User: The target is the bacterial small ribosomal subunit protein uS4.

Target sequence: MSEYGQQLREKQKLRWMYGLNERQFQNLFIRAGKLREGTHGDNFMIMLEQRLDNLVFRLGLATTRPQARQLVNHGHVTVDGKRVDIPSYEVQPGQVIGLRERSQNLTIVNDALEATVSRPAYVTFDDNKKEGSLVRLPQREELEPEIDEALVVEYYNQKL

Starting binder: MRFDPRDRDSLAARVARRLARRYARLARRRARRDGNDDPAYAFALFLEEADRNGFQFDEDAYYYFLRRR

Structure prediction before any mutation:
């Protein structure tokens, strides 16, 4: 497989994994490149993880990222007690993700929580309140070890 | 279209600046309506509006126009 083909394949794999369209993915990549500390690739992977829709999935409130995005889009999710219906909302360490009171007993949420076996070390979850939080930023090695983000960076270095 | 604050003279830069200012205003209005004063919420709304209209902005563009009101 050509070098370009490997770069494209890796970019598509990561984008599909997080369920973003190309414009969203590229915009986030560009934003990650403006951070002064950390590598571009590490920062990009961490910012993908910080998306509200992704964290709703990581917390076990939904079984898939598309389902998590639907929960967010339909206004079921709160951040620090306030409704946030933007899947790309960047959650910071210390913020609390929860559900509106009306949404606490959604069958799809209860089914997802029941199916949840474990959660990443960088989140916590309170089963009684159905609330979780990002307690710290993840380290790159805690995120998708099979993805070679350097290939994604090289792909966009040529395109942008 | 991509915003570049250093390109002050071109027609494209003037259009981009006008659109970014408009999207920032819309985002702040909606954030006030929703009662959510978290600056990250207004910023997320700004990016969604820009994305919906095929425009690439980021945090620097948003805060640039916030300082330029």
């Amino acid at each position: 497989m050509s070098e370009y083909g490997q770069q494209l394949r890796e970019k598509q794999k990561l984008r599909w994994m997080y369920g973003l369209n190309e414009r969203q993915f590229q915009n986030l990549f560009i934003r990650a490149g403006k951070l002064r500390e950390g590598t571009h690739g590490d920062n990009f992977m961490i910012m993908l993880e910080q998306r509200l829709d992704n964290l709703v999935f990581r917390l076990g409130l939904a079984t898939t990222r598309p389902q998590a995005r639907q929960l967010v889009n339909h206004g079921h999710v709160t951040v620090d007690g306030k409704r946030v219906d933007i899947p790309s909302y960047e959650v910071q360490p210390g913020q609390v993700i929860g559900l509106r009171e009306r949404s606490q007993n959604l069958t799809i949420v209860n089914d997802a929580l029941e199916a949840t076996v474990s959660r990443p070390a960088y989140v916590t979850f309170d089963d009684n309140k159905k609330e979780g939080s990002l307690v710290r930023l993840p380290q790159r090695e805690e995120l998708e070890p099979e993805i070679d983000e350097a290939l994604v960076v090289e792909y966009y270095n040529q395109k942008l | 279209m991509r915003f570049d604050p250093r390109d002050r003279d071109s027609l494209a830069a003037r259009v981009a600046r006008r659109l970014a200012r408009r999207y920032a205003r819309l985002a702040r209005r909606r954030a006030r309506r929703d009662g959510n004063d978290d600056p990250a919420y207004a910023f997320a709304l700004f990016l969604e509006e820009a994305d919906r209209n095929g425009f690439q902005f980021d945090e620097d563009a948003y805060y640039y126009f916030l300082r330029r009101r």

All structures and binding changes here are computed predictions, unconfirmed by measurement.

Characterise the effect of E48D and F57S on binding to the target.

Expert: Predicted binding improves, and this variant becomes the parent sequence. In the binder's second helix, the shorter Asp48 still rests against target Ile86 but loses Glu48's hydrogen bond to Ser88. Loop position 57 makes no steady contact with either side chain, and binder Gln56 leaves target Asn27. These contacts don't explain the gain.

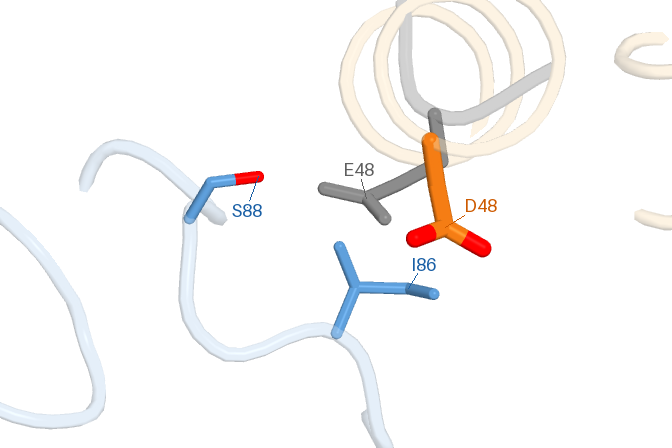
E48D beside target Ile86 and Ser88, with the old side chain gray, the new one orange and target residues blue. Each close-up shows one of several predicted models, with close polar atoms joined by dashes; the text follows the consensus of the predictions, so the two can differ.

User: How do A40R and L45I affect the bound state?

Expert: The modelled bound state is stabilised, so both are kept. Ala40, in the second helix, only packs against target Tyr89; the long, polar Arg40 also hydrogen-bonds to it and reaches Gln92. Ile45 preserves Leu45's contact with target Ile86, which binder Tyr41 now joins. Either mutation could be responsible.

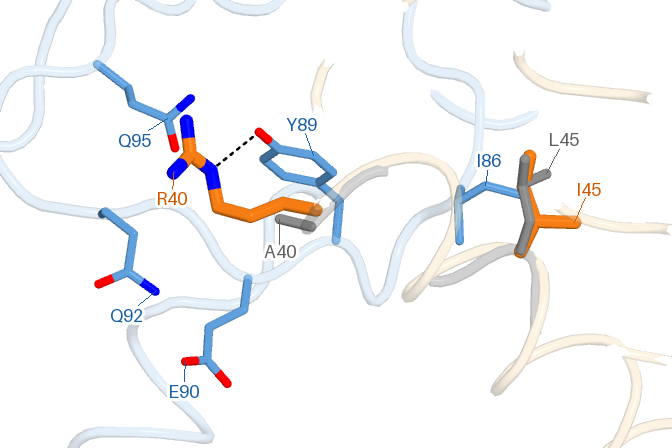
A40R and L45I with target Ile86, Tyr89, Glu90, Gln92 and Gln95.

User: Sort L47H with R52E: stronger binder, weaker binder, or no change?

Expert: A weaker binder is predicted, so the parent stays. His47 keeps Leu47's packing against target Arg31 and adds a hydrogen bond. Position 52, further along the same helix, reverses charge but has no steady contact before or after. The cause isn't evident from the contacts.

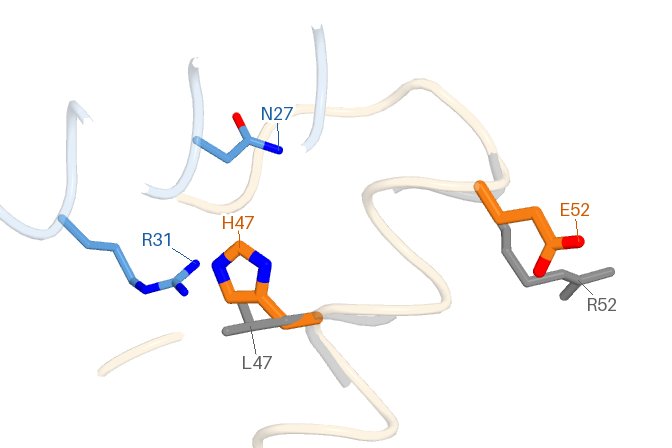
L47H and R52E with target Asn27 and Arg31.

User: If N36Y, R40H and A44L went in, would the complex be more or less stable?

Expert: Much less stable, by prediction, and the binder can't be placed reliably. In the parent, loop residue Asn36 touches target Lys82 and hydrogen-bonds to Arg83's backbone, Arg40 engages Tyr89, and Ala44 nestles against Ile86 and Tyr89. Bulkier side chains at 36 or 44 may not fit, but no mutation is isolated. All are dropped.

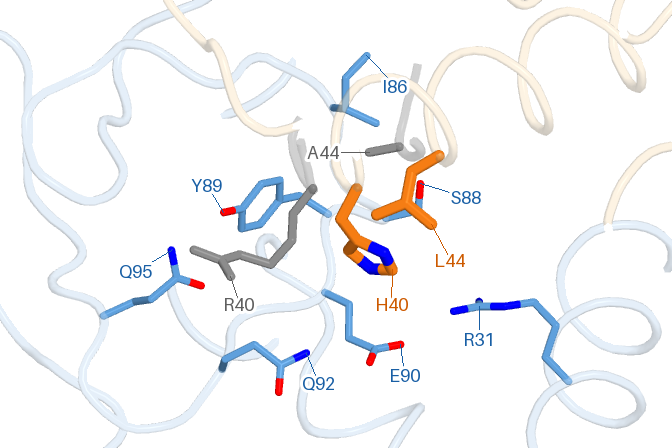
A44L and R40H laid onto the parent's pose, near target Ile86, Ser88 and Tyr89.

User: What does E59D do to binding?

Expert: Predicted binding is essentially unaltered, and the parent stays. This third-helix position keeps its negative charge, and neither side chain steadily touches the target.

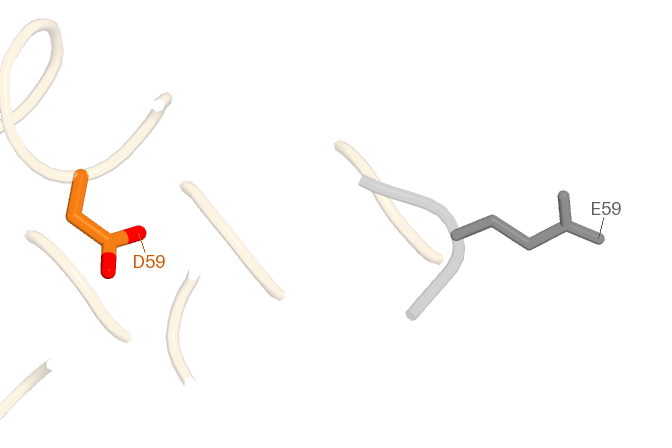
E59D, with the parent laid onto the variant's pose and no target residue close enough to draw.

User: How would you characterise the impact of I45L and G54E on the bound state?

Expert: It is strongly destabilised in the prediction, and neither is kept. Leu45 still meets target Ile86, but binder Tyr41 no longer does. Loop position 54 only grazes target Arg23 either way. Isoleucine may support the packing better, or the loop may need glycine's flexibility.

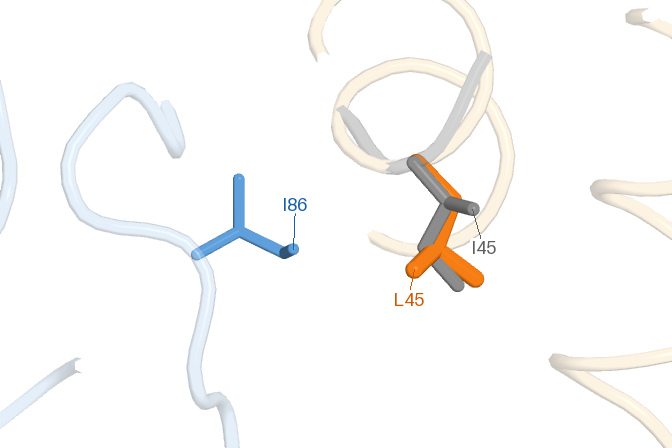
I45L beside target Ile86.

User: Is a variant with D37P, R40L and L47W stronger, weaker or unchanged?

Expert: Weaker, as predicted here, so it is set aside. Proline removes the salt bridge from binder loop residue Asp37 to target Lys82. Leu40 still contacts target Tyr89 and Gln92 but cannot hydrogen-bond through its side chain. Trp47 stays against target Arg31, joined by binder Tyr62. The lost polar interactions plausibly outweigh the added packing.

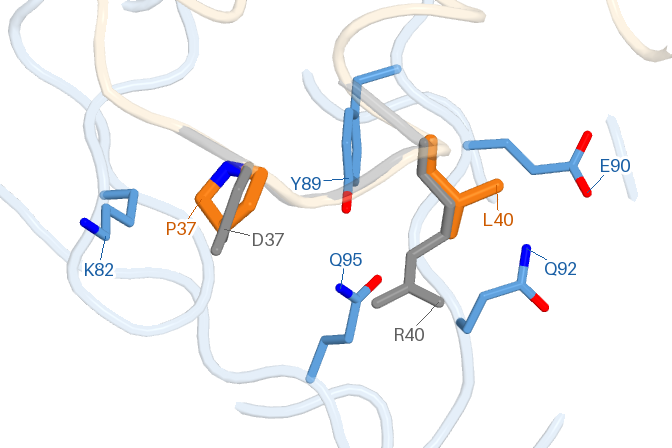
R40L and D37P with target Lys82, Tyr89, Glu90, Gln92 and Gln95.

User: Would R40L with Y41N make the complex more or less stable?

Expert: Far less stable in the model, with no dependable binding pose, so the parent stays. Besides Arg40's hydrogen bond to target Tyr89, this removes Tyr41, which lies against target Val84 and Ile86 and hydrogen-bonds to Asp85. The previous variant retained a pose with Leu40, which casts suspicion on the small, polar Asn41.

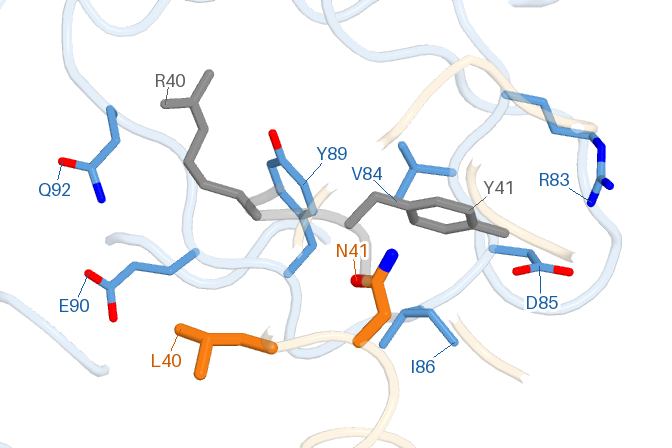
Y41N and R40L laid onto the parent's pose, near target Val84, Asp85, Ile86 and Tyr89.

User: Characterise the effect of L26R, D34A and A61L.

Expert: Binding is predicted to improve, and all three enter the parent sequence. Asp34, in the first helix, forms a salt bridge with target Arg83 but also sits near the like-charged Asp85; alanine does neither. Relieving that repulsion may help, though positions 26 and 61, without steady target contacts, could act through the binder's fold.

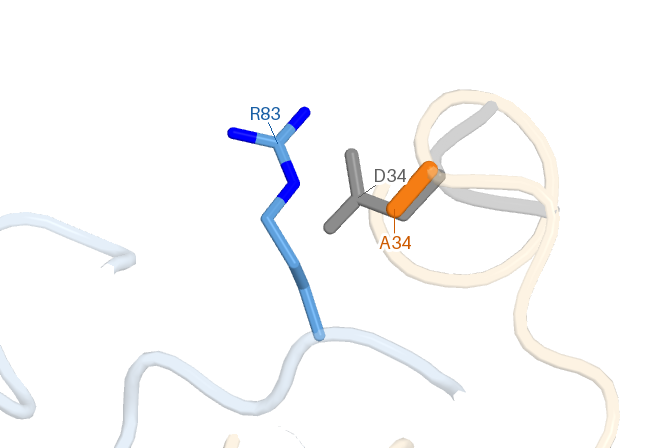
D34A beside target Arg83.

User: What happens to the bound state with E59D and Y62L?

Expert: The computed bound state is destabilised, and both are discarded. Neither third-helix position steadily contacts the target, before or after. Elsewhere, binder Asp58 loses its salt bridge to target Lys34, and Arg40 trades contact with Gln92 for a hydrogen bond to Tyr89. E59D alone was neutral in an earlier parent, suggesting an indirect effect of Y62L.

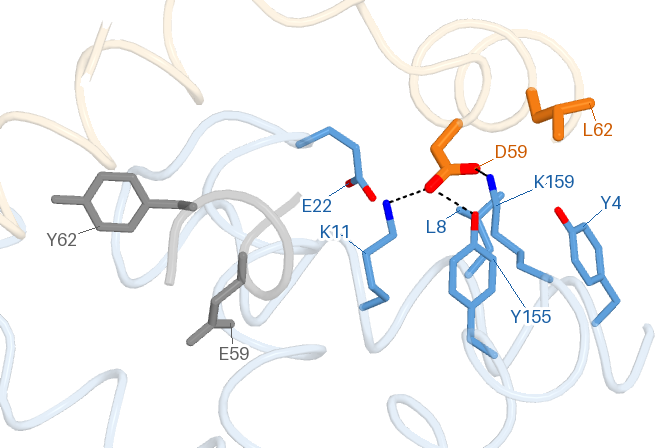
E59D and Y62L, with the parent laid onto the variant's pose, near target residues including Tyr4, Leu8 and Lys11.

User: Where does F55Y fall: stronger, weaker or no change?

Expert: No real change is predicted, and the parent stays. Loop residue Phe55 only brushes target Asn27, and tyrosine's added hydroxyl finds no steady partner on the target.

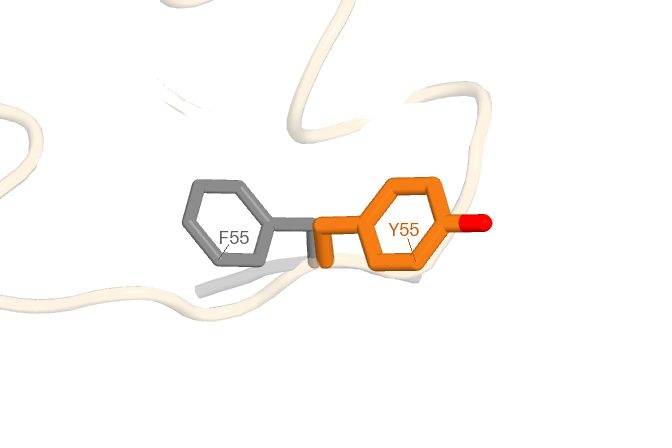
F55Y, with no target residue close enough to draw.

User: With Y41G, would the complex be more or less stable?

Expert: Much less stable, the prediction says, with no trustworthy pose, so Tyr41 stays. Glycine removes both the ring covering target Val84 and Ile86 and the hydrogen bond to Asp85, and may loosen the helix. This lone mutation suggests that Tyr41 is an anchor.

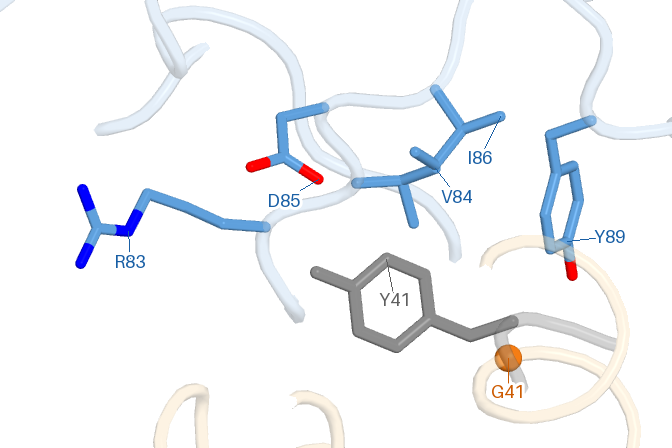
Y41G laid onto the parent's pose, near target Arg83, Val84, Asp85, Ile86 and Tyr89.

User: How does binding respond to N36W and L47Q?

Expert: Predicted binding suffers badly, the pose becomes uncertain, and neither is kept. The parent's Asn36 fits against target Lys82 and Arg83's backbone, while Leu47 leans on Arg31. Both variants with an aromatic at 36 lack a reliable pose, hinting at limited room, though each carries other mutations.

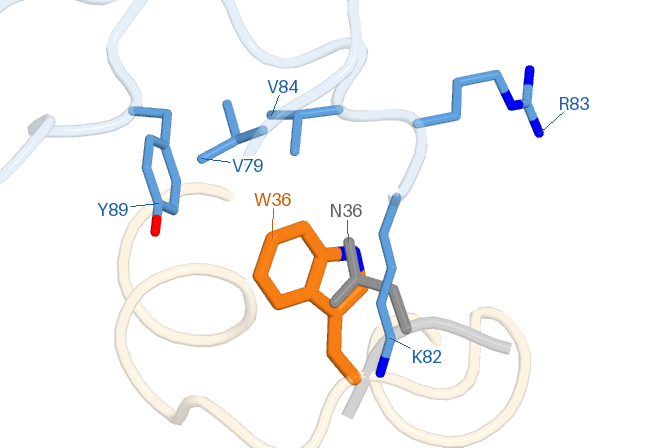
N36W with target Val79, Lys82, Arg83, Val84 and Tyr89.

User: What is the impact of R2L, L47H and N53H on the bound state?

Expert: It is predicted to be stabilised, making this the parent sequence. Near the binder's N-terminus, Arg2 has no steady contact, whereas Leu2 packs against target Arg23, Gln26 and Asn27. An uncharged side chain plausibly suits Arg23's neighbourhood better. Position 47 shifts from target Arg31 to Asn27, and 53 still just skims Arg23. Binder Tyr41 also gains target Tyr89. L47H appeared in a weaker variant too, so Leu2 is a likely, though unisolated, contributor.

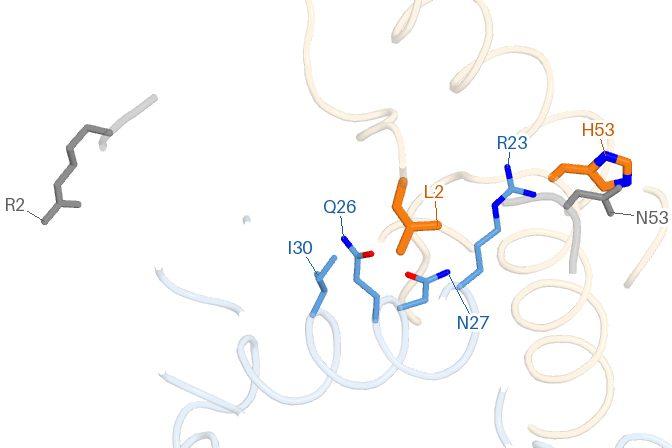
R2L and N53H, with the parent laid onto the variant's pose, near target Arg23, Gln26, Asn27 and Ile30.

User: Do M1L and D58E give a stronger binder, a weaker one, or no change?

Expert: A far weaker one by prediction, so both are dropped. Loop residue Asp58 packs against target Arg31 and Lys34, salt-bridging the latter; the longer Glu58 loses that bridge despite its identical charge. Leu1 gives up Met1's faint contact with target Arg23, and binder Leu2 comes away from the target. New hydrogen bonds, including binder His47 to target Arg31, apparently don't compensate.

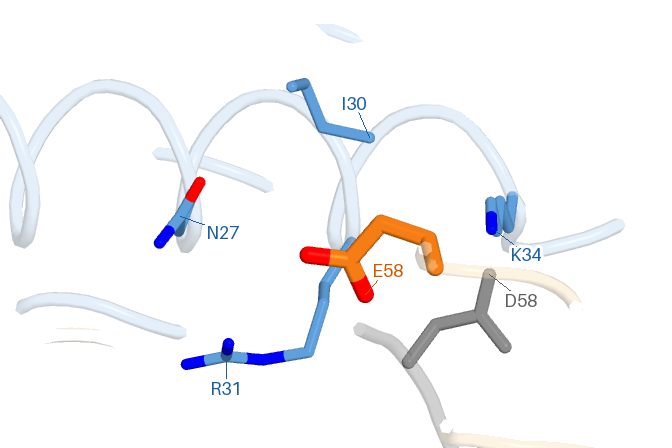
D58E, with the parent laid onto the variant's pose, near target Asn27, Ile30, Arg31 and Lys34.

User: If R28Y went in, would the complex be more or less stable?

Expert: More stable in the model, and it is kept. Neither side chain at this first-helix position steadily touches the target, so the effect is presumably indirect. Contacts around target Arg31 rearrange: binder His47 leaves Asn27 to pack against it and hydrogen-bond with it, and Ser57 adds a backbone hydrogen bond, while Phe43 and Glu59 let go.

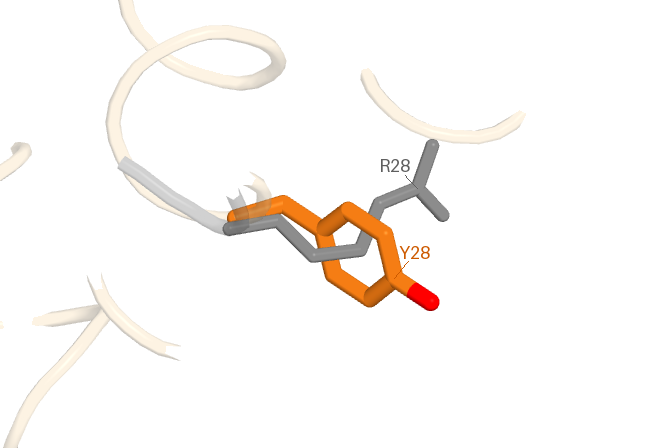
R28Y, with no target residue close enough to draw.

User: Which design is best overall, and what does this target want?

Expert: The R28Y variant, predicted to bind far better than the starting design: MLFDPRDRDSLAARVARRLARRYARRAYRRARRAGNDDPRYAFAIFHDEADRHGFQSDEDLYYYFLRRR

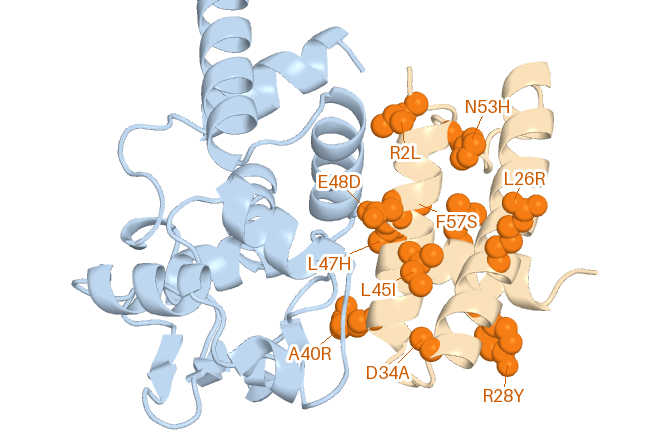
The final complex, with the target pale blue, the binder pale orange and side chains that differ from the start as orange spheres.

The predictions favor a binder that covers two patches. At the target loop from Lys82 to Gln92, the best-supported need is binder Tyr41, with its ring against Val84, Ile86 and Tyr89 and a hydrogen bond to Asp85. Around it, they favor a small Ala44 and branched Ile45 against target Ile86, a compact, polar Asn36, and complementary charges: binder Arg30, Asp37 and Arg40 opposite target Asp85, Lys82 and Glu90.

At the target helix from Arg23 to Lys34, they favor hydrophobic Leu2 against Arg23, Gln26 and Asn27, hydrogen bonds from His47 and Ser57 to Arg31, and a short acid, Asp58, paired with Lys34.

They disfavor shrinking Tyr41. More tentatively, since these mutations came in groups, they disfavor aromatics at binder position 36, extra bulk at 44, replacing Gly54 or Tyr62, lengthening Asp58, and giving up the polar contacts at 37 and 40.